Fitting a nanobody to a basic protein surface

A surface crowded with arginine and lysine poses a double chemical problem. The charged tips of these side chains need polar partners to replace the water that a binder displaces, while their long hydrocarbon stems offer something to pack against. The target here, a heavy-metal-associated domain-containing protein from Flavobacteriaceae, presents such a surface across its helices and a neighbouring loop and strand.

Target sequence: MKATAKIEKLNSDKCKRVIVRNLSRILEIKILEVDPKSNTLSFVYKSVKALNKVKRELRRIGFPIEKSFIKENTPEVSF

Starting nanobody: QWQLVESGGGLVQAGGSLRLSCTASGFTISNKLMAWYRQTAGNEREWVAFITQDGLTLYAKSVKGRFTISRDNAKNTVYLQMNSLKPEDTAVYYCATDPGDYSDDEDDWYWGQGTPVTVSS

Predicted complex (target, then binder):
């Protein structure tokens, strides 16, 4: 599953460094892209629990998700 | 015991290249963020580069485009290829990793002993 999140405070390479360092402790995810120009973080996650770890850590370090999106890998249709 | 041992430092003329190596023992690097820092006398350590367990790389602005961090998990080794070296790159270079505990303080990371690099003009 892939998520792309808008993070208002992700606006510099310094912010990118802090986010990558702290999210690297969450082994259940794979960081795909951290883009200060668009204020976006993209990552792959295996479970809702892993997604919640990301949200909690981002809030802890001062980079709360402004608006959560789940891109094209979101199950919009139940199987 | 977790250990990180840096090597490959030395004397080089400005515009030259060096490749630093950092070999880990006591743990595998495969699920770890690996980092390079550098330090000059009387100053705090300066971040140089990160490489995540999945190969995402980040660089300090001062080295972007000149330095390349890479990893070889089979050799339990991380590298720093340093090209177009400048006298300002003169420092002791340290390899480091986050042990994954509860501390946000990089002083609590595991650090190597450092490898000195001198870039002459």
């Amino acid at each position: 599953m892939k998520a792309t999140a808008k993070i208002e405070k992700l606006n510099s390479d310094k912010c990118k460094r802090v986010i990558v360092r702290n999210l690297s402790r969450i082994l259940e995810i794979k960081i795909l892209e951290v883009d200060p120009k668009s204020n976006t973080l993209s990552f792959v996650y295996k479970s809702v629990k892993a997604l919640n770890k990301v949200k909690r850590e981002l809030r802890r370090i001062g980079f709360p998700i402004e608006k959560s999106f789940i891109k094209e890998n979101t199950p919009e249709v139940s199987f | 015991q977790w250990q990180l041992v840096e090597s490959g430092g030395g004397l080089v003329q400005a515009g030259g290249s060096l490749r630093l190596s950092c070999t880990a023992s006591g743990f595998t690097i495969s699920n770890k963020l690996m980092a390079w820092y550098r330090q000059t006398a009387g100053n705090e350590r300066e971040w140089v580069a990160f490489i995540t367990q999945d190969g995402l790389t980040l660089y300090a602005k001062s080295v972007k485009g000149r330095f390349t961090i890479s990893r070889d998990n089979a050799k339990n080794t991380v590298y720093l290829q340093m090209n177009s070296l400048k006298p300002e790159d003169t420092a002791v270079y340290y390899c480091a990793t986050d042990p994954g505990d509860y501390s946000d303080d990089e002083d609590d990371w595991y650090w190597g002993q450092g490898t000195p690099v001198t870039v002459s003009s």

All structures and binding effects below are computed, and none has been measured. Residues are numbered sequentially along each chain, not by an antibody scheme. Each step makes substitutions in the reference, meaning the best nanobody so far, and is judged against it. The starting design meets the target with all three binding loops, CDR1 to CDR3, and part of its framework.

Step 1 makes D98G and D101M in CDR3. D98 forms a salt bridge with target R25, while D101 has no lasting contact. Predicted binding shows a large loss relative to the reference. M101 lies against R25, but G98 loses touch with the target. Nonpolar contact is probably a poor replacement for the charge pair.

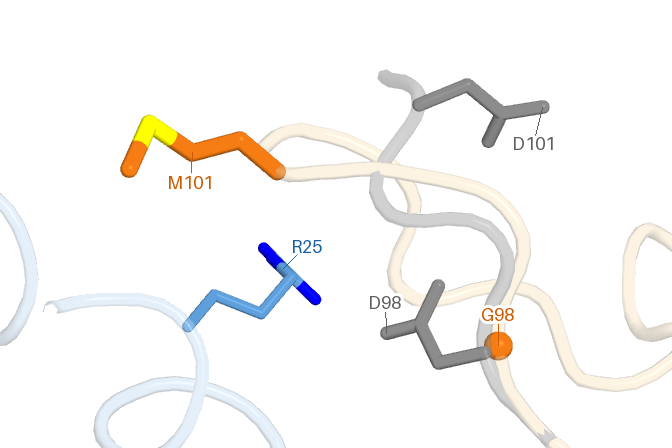
D98G and D101M near target R25, with the old binder overlaid on the new pose, old side chains gray, new ones orange and target residues blue. These views use one predicted model apiece and draw its polar contacts as dashes; a bond that most other predictions lack is treated as absent in the text.

Step 2 makes F50D and L58V in CDR2. F50 rests on target R17 and R21, and L58 on target K16, R17 and V20. The computed verdict is an impaired binder. D50 gains a salt bridge to R21, and V58 keeps the leucine's partners. The added charge pair may not repay the packing surface that the smaller side chains give up.

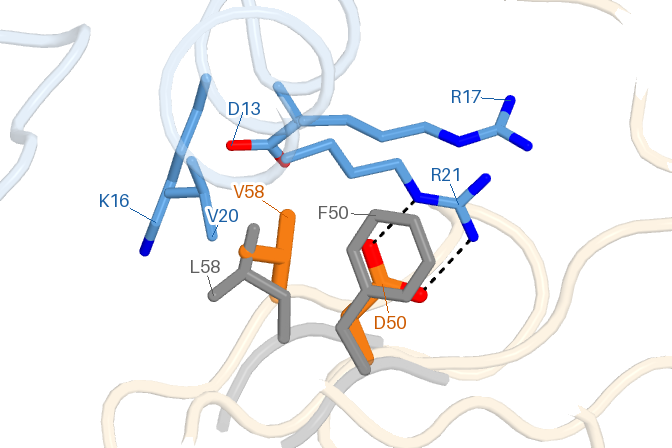
F50D and L58V with target D13, K16, R17, V20 and R21.

Step 3 combines N31W in CDR1 with L56Y in CDR2. N31 touches target L27, and L56 covers target V20 and I31. With these built in, the target is expected to find the nanobody a looser partner. Y56 adds a hydrogen bond to the backbone of target V34, but binder Q53 loses its bond to target S24, and binder D104 its salt bridge to target R25. The larger rings may displace contacts elsewhere.

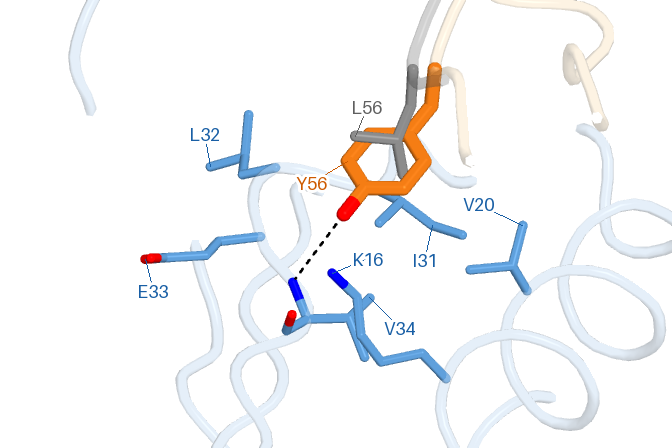
L56Y near target V20, I31 and V34.

Step 4 makes F50L and D54E in CDR2, where F50 contacts target R17 and R21 and D54 leans on target K30. Modelled binding falls below the reference. E54 bonds to the backbone of target I31, but L50 reaches only R17, suggesting that a flat ring suits these arginines better than a branched chain.

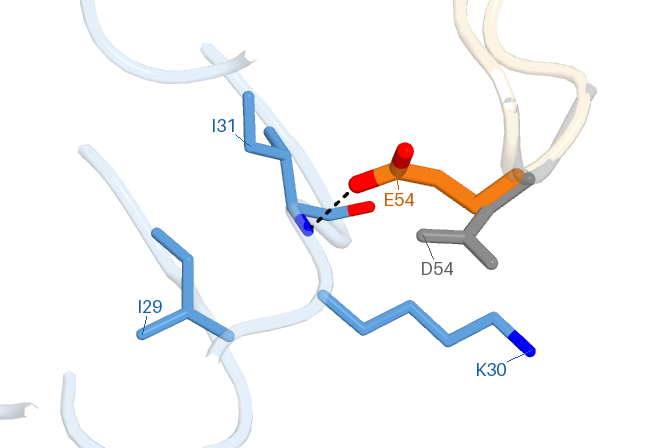
D54E beside target I29, K30 and I31.

Step 5 makes P99L and D108A, at CDR3 positions with no persistent target contact. The predicted verdict is an improved binder, and both substitutions enter the reference. L99 still makes no lasting contact, but the A108 backbone bonds to target R21, and binder D98 gains packing and a salt bridge there. Binder S103 and D104 give up some polar contacts. Removing a rigid proline and a charge plausibly lets the loop resettle around R21, though neither change is tested alone.

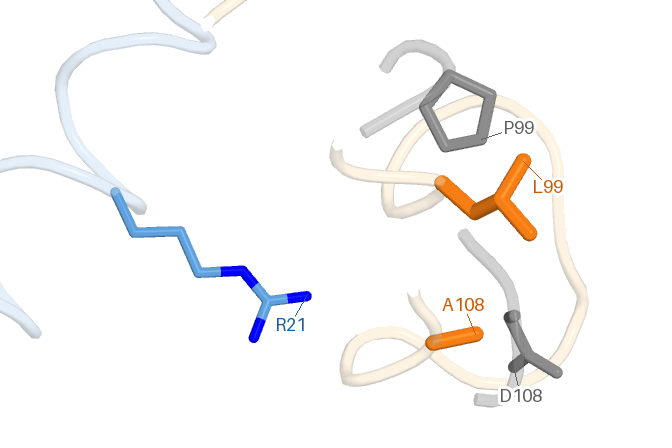
P99L and D108A with target R21.

Step 6 combines T52V and L58F in CDR2 with D98E. T52 grazes target V20 and S24, L58 sits on target K16 and V20, and D98 pairs with target R21 and R25. The target is predicted to find this a far looser partner. No reliable binding geometry emerges, so contacts cannot explain the loss.

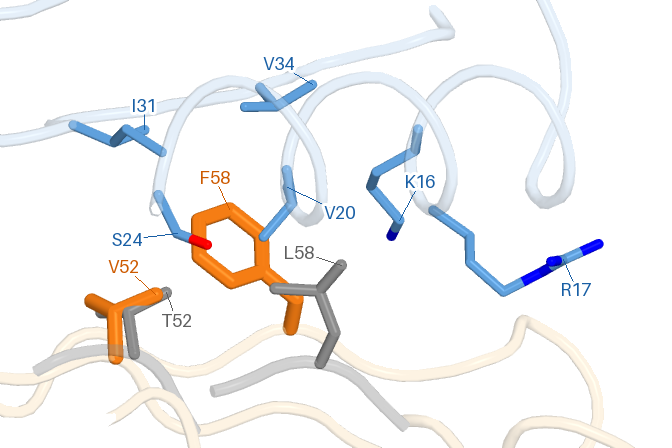
T52V and L58F near target K16, V20 and S24.

Step 7 makes F50R and W109Y. F50 lies against target R17 and R21, and W109, in CDR3, also meets R21. The result is a large loss in computed binding, and the variant cannot be placed with confidence. Repulsion between the new arginine and the target's arginines is a reasonable guess, but the smaller ring at 109 may also matter.

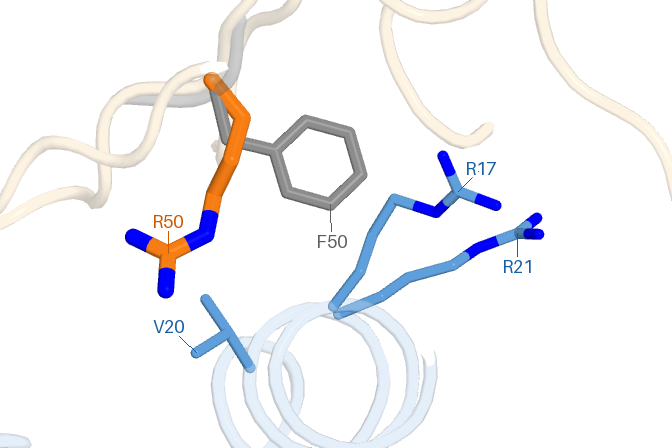
F50R, overlaid on the earlier pose, with target R17, V20 and R21.

Step 8 makes D54W and D101Y. D54 touches target K30, while D101 only brushes target R25. The modelled verdict is an equivalent binder, and the reference stays. W54 spreads over target S24, I29, K30 and I31 and bonds to the I29 backbone, while Y101 rests on R25. The extra packing may merely offset the removal of negative charge near a positive surface.

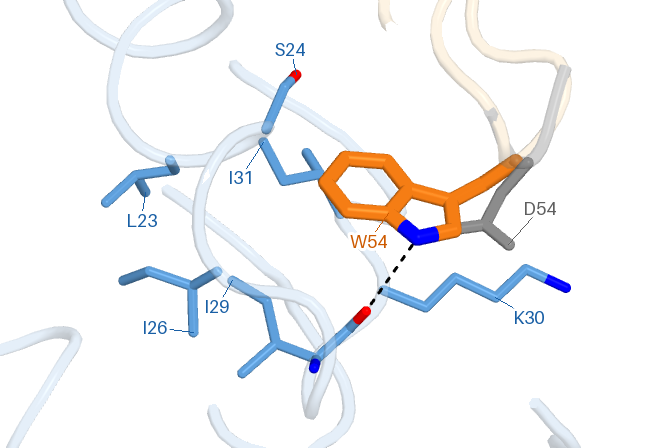
D54W with target S24, I29, K30 and I31.

Step 9 pairs Q53R in CDR2 with E106D in CDR3. Q53 bonds to the backbone of target S24, while E106 pairs with target R60 and bonds through its own backbone to target R25. The target is expected to find this a tighter partner, and both substitutions are kept. R53 hydrogen-bonds to the target backbone at S24, I26, L27 and I29 and lies along L27. D106 keeps the R25 bond but not the salt bridge. Arginine's long reach and hydrogen-bond donors probably suit the carbonyls of this loop, even on a basic target, although its effect is not separated from that of E106D.

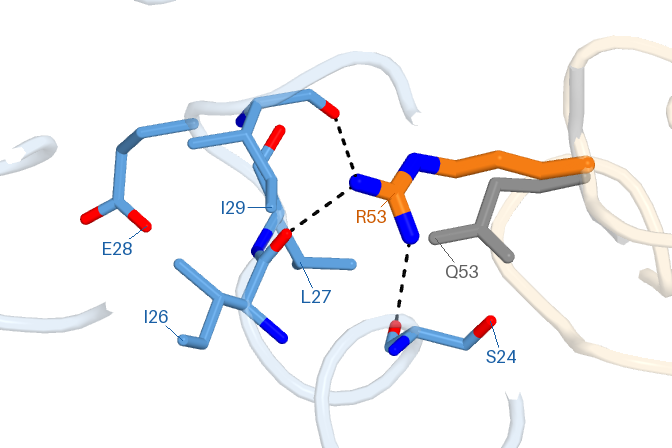
Q53R with target S24, I26, L27 and I29.

Step 10 makes F50Y and D105E. F50 now rests on target R17 alone, and D105, in CDR3, skims target R60. Predicted binding is on a par with the reference, which is retained. Y50 reaches target R21 as well as R17, while E105 remains marginal. Both substitutions conserve the chemistry of their positions, which may be why little changes.

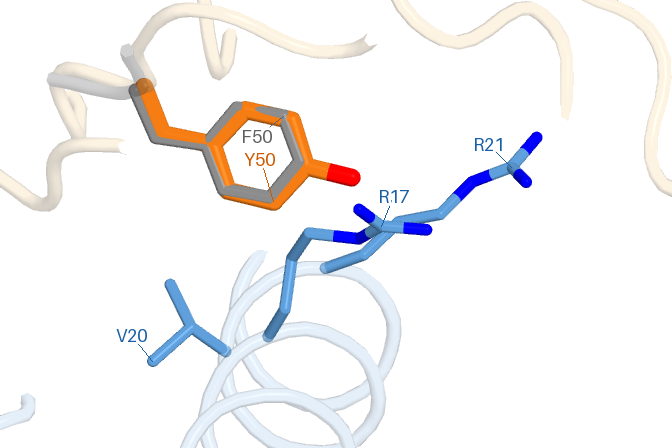
F50Y with target R17, V20 and R21.

Step 11 makes T52L and L58I. T52 lightly touches target V20 and S24, and L58 contacts target K16 and V20. The computed verdict is a severely impaired binder, with no dependable pose to inspect. As in step 6, both positions change together, so the cause could be the loss of a small polar residue at 52, an altered shape at 58, or both.

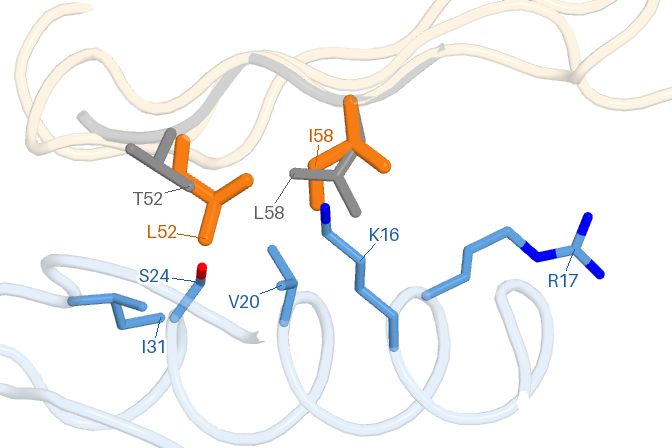
T52L and L58I, overlaid on the earlier pose, near target K16, V20 and S24.

Step 12 applies D54W and D101Y to the reference that now carries R53 and D106. D54 still meets target K30, and D101 grazes target R25. The target is predicted to find this a looser partner. Both rings make contact, but W54 lacks the packing on target S24 and the bond to target I29 seen in step 8. Binder R53 now engages both residues and may compete for them. The same substitutions can thus fare differently once their neighbours change.

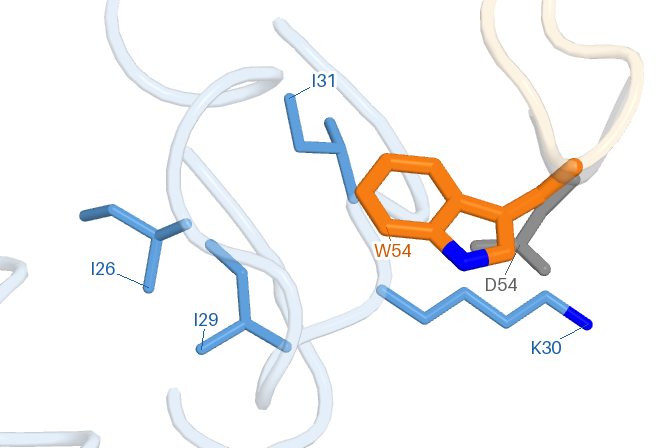
D54W with target I26, I29, K30 and I31.

Step 13 makes N31S and D98L. N31 just reaches target L27, whereas D98 forms salt bridges with target R21 and R25. Modelled binding drops far below the reference. S31 stays peripheral. L98 touches R25 but cannot pair with either charge, and binder A108 loses its bond to R21. Since leucine resembles aspartate in shape, the missing carboxylate is the likely cause.

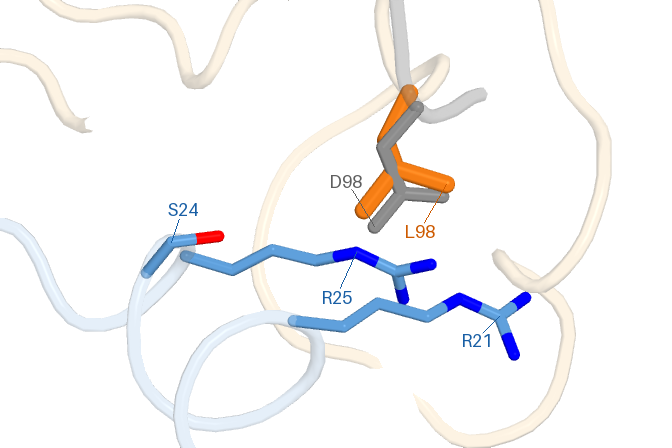
D98L with target R21, S24 and R25.

Step 14 combines F50Y and T57K in CDR2 with S103D in CDR3. F50 contacts target R17, T57 has no regular partner, and the S103 backbone bonds to target E57. The predicted verdict is an improved binder, and all three are carried forward. Y50 spans target R17 and R21, D103 forms a salt bridge with target R56, and binder K57 makes no lasting contact. Because F50Y brought no gain alongside D105E, the new salt bridge is an appealing explanation, but no variant isolates it.

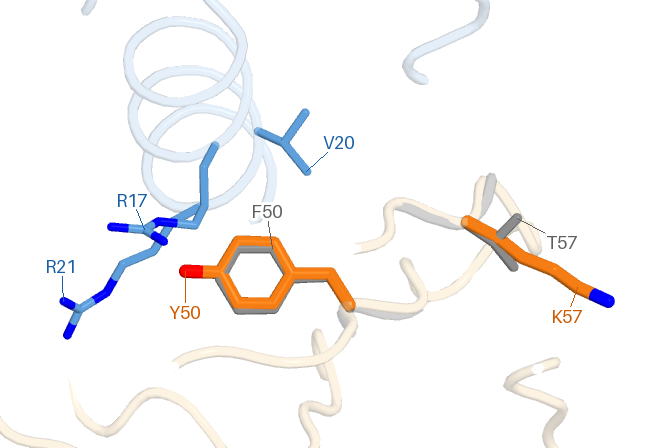
F50Y and T57K with target R17, V20 and R21.

Step 15 makes D98K, G100S and D101Q in CDR3. D98 bridges target R21 and R25, while G100 and D101 only skirt R25. The target is expected to find this a much looser partner. K98 puts a positive charge next to R21, and the backbone of binder D106, D107 and A108 loses its bonds to these arginines. Repulsion probably unsettles that stretch of the loop.

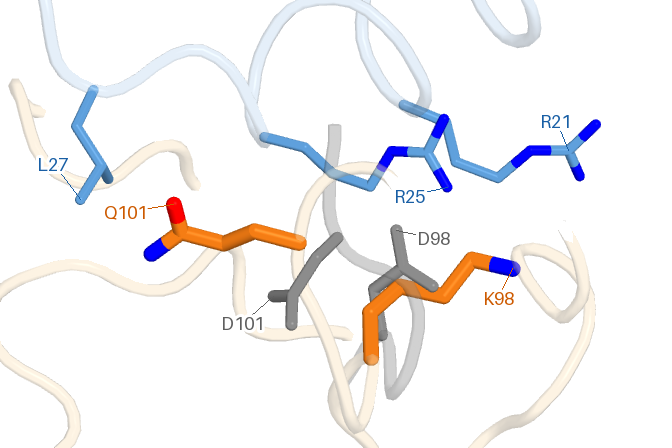
D98K and D101Q with target R21, R25 and L27.

Step 16 combines L33E in CDR1 with L58Y and D101E. L33 lies against target R21, L58 covers target K16 and V20, and D101 brushes target R25. Computed binding suffers a large loss, and no trustworthy pose is found. Burying a charge at 33 or crowding a ring in at 58 could be costly, but there are no contacts to confirm either.

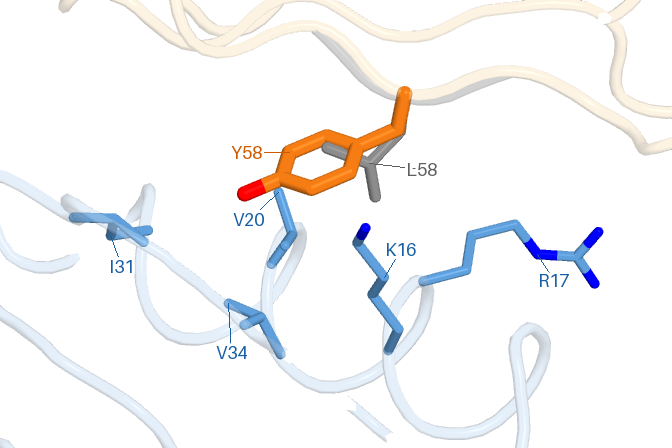
L58Y, overlaid on the earlier pose, near target K16, R17 and V20.

Step 17 makes L56W, D104E and D105A. L56 sits on target I31, the D104 backbone bonds to target R25, and D105 now pairs with target R60. The modelled verdict is a greatly impaired binder. The nanobody shifts: W56 meets target K30 and the I31 backbone, binder W47 and Y50 leave their arginine partners, and the R60 salt bridge disappears. Added bulk at 56 and the lost charge at 105 may both contribute.

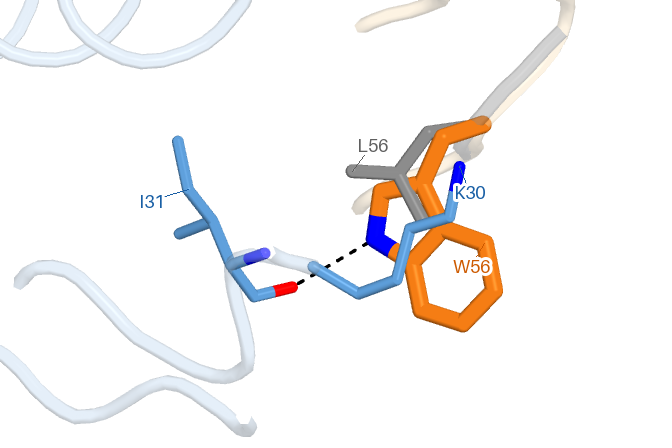
L56W with target K30 and I31, the old binder overlaid on the new pose.

Step 18 makes D54E and G100D. D54 rests on target K30, and G100 hardly reaches target R25. The target is predicted to find this a looser partner. E54 again bonds to the backbone of target I31, but D100 forms no salt bridge, and binder Y102 and D104 lose contacts with R25. Replacing the flexible glycine may disturb the shape of CDR3.

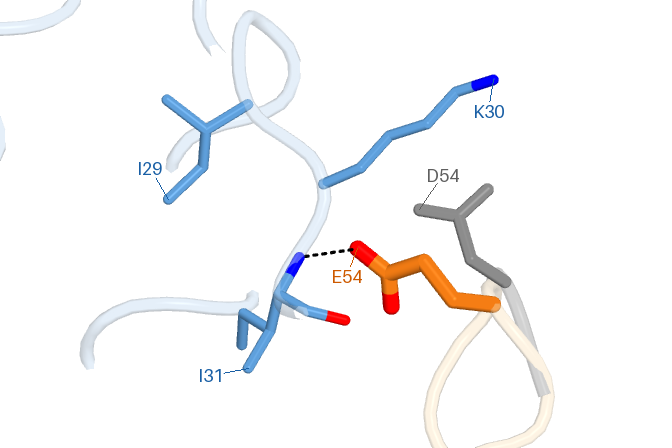
D54E near target I29, K30 and I31.

The best design overall is the reference from step 14, carrying F50Y, Q53R, T57K, P99L, S103D, E106D and D108A. It is predicted to bind far better than the starting nanobody, and its interface is modelled with confidence.

Final sequence: QWQLVESGGGLVQAGGSLRLSCTASGFTISNKLMAWYRQTAGNEREWVAYITRDGLKLYAKSVKGRFTISRDNAKNTVYLQMNSLKPEDTAVYYCATDLGDYDDDDDAWYWGQGTPVTVSS

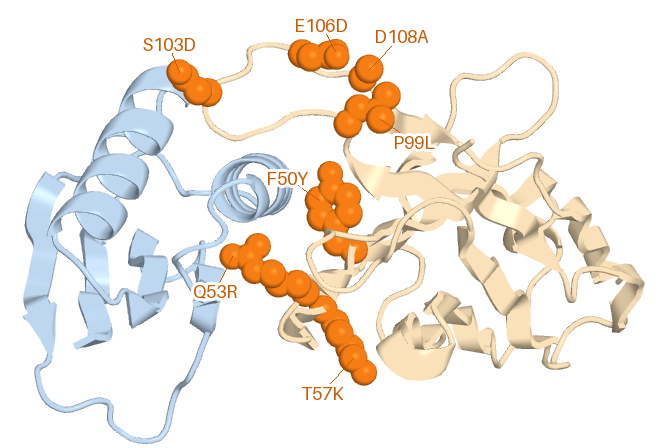
The whole final complex, with the target pale blue, the binder pale orange and side chains that differ from the start as orange spheres.

The predictions favor a binder organized around target R21 and R25. Aspartate at binder position 98 pairs with both, the CDR3 backbone at 104 and 106 to 108 adds hydrogen bonds, and binder L33, Y102 and W109 supply packing. Aspartates at binder 103 and 105 meet target R56 and R60. In CDR2, the favored side chains are an aromatic ring at 50 against target R17 and R21, arginine at 53 for the target's loop backbone, and leucines at 56 and 58 for target I31, V20 and K16.

Because substitutions always come in groups, the cautions are inferences. The predictions argue against replacing binder D98, removing the ring at 50, enlarging 56, or exchanging L58, with or without T52. They favor negative charge where it can reach a basic partner without sacrificing packing, and new contacts that leave the hold on the target's central arginines intact.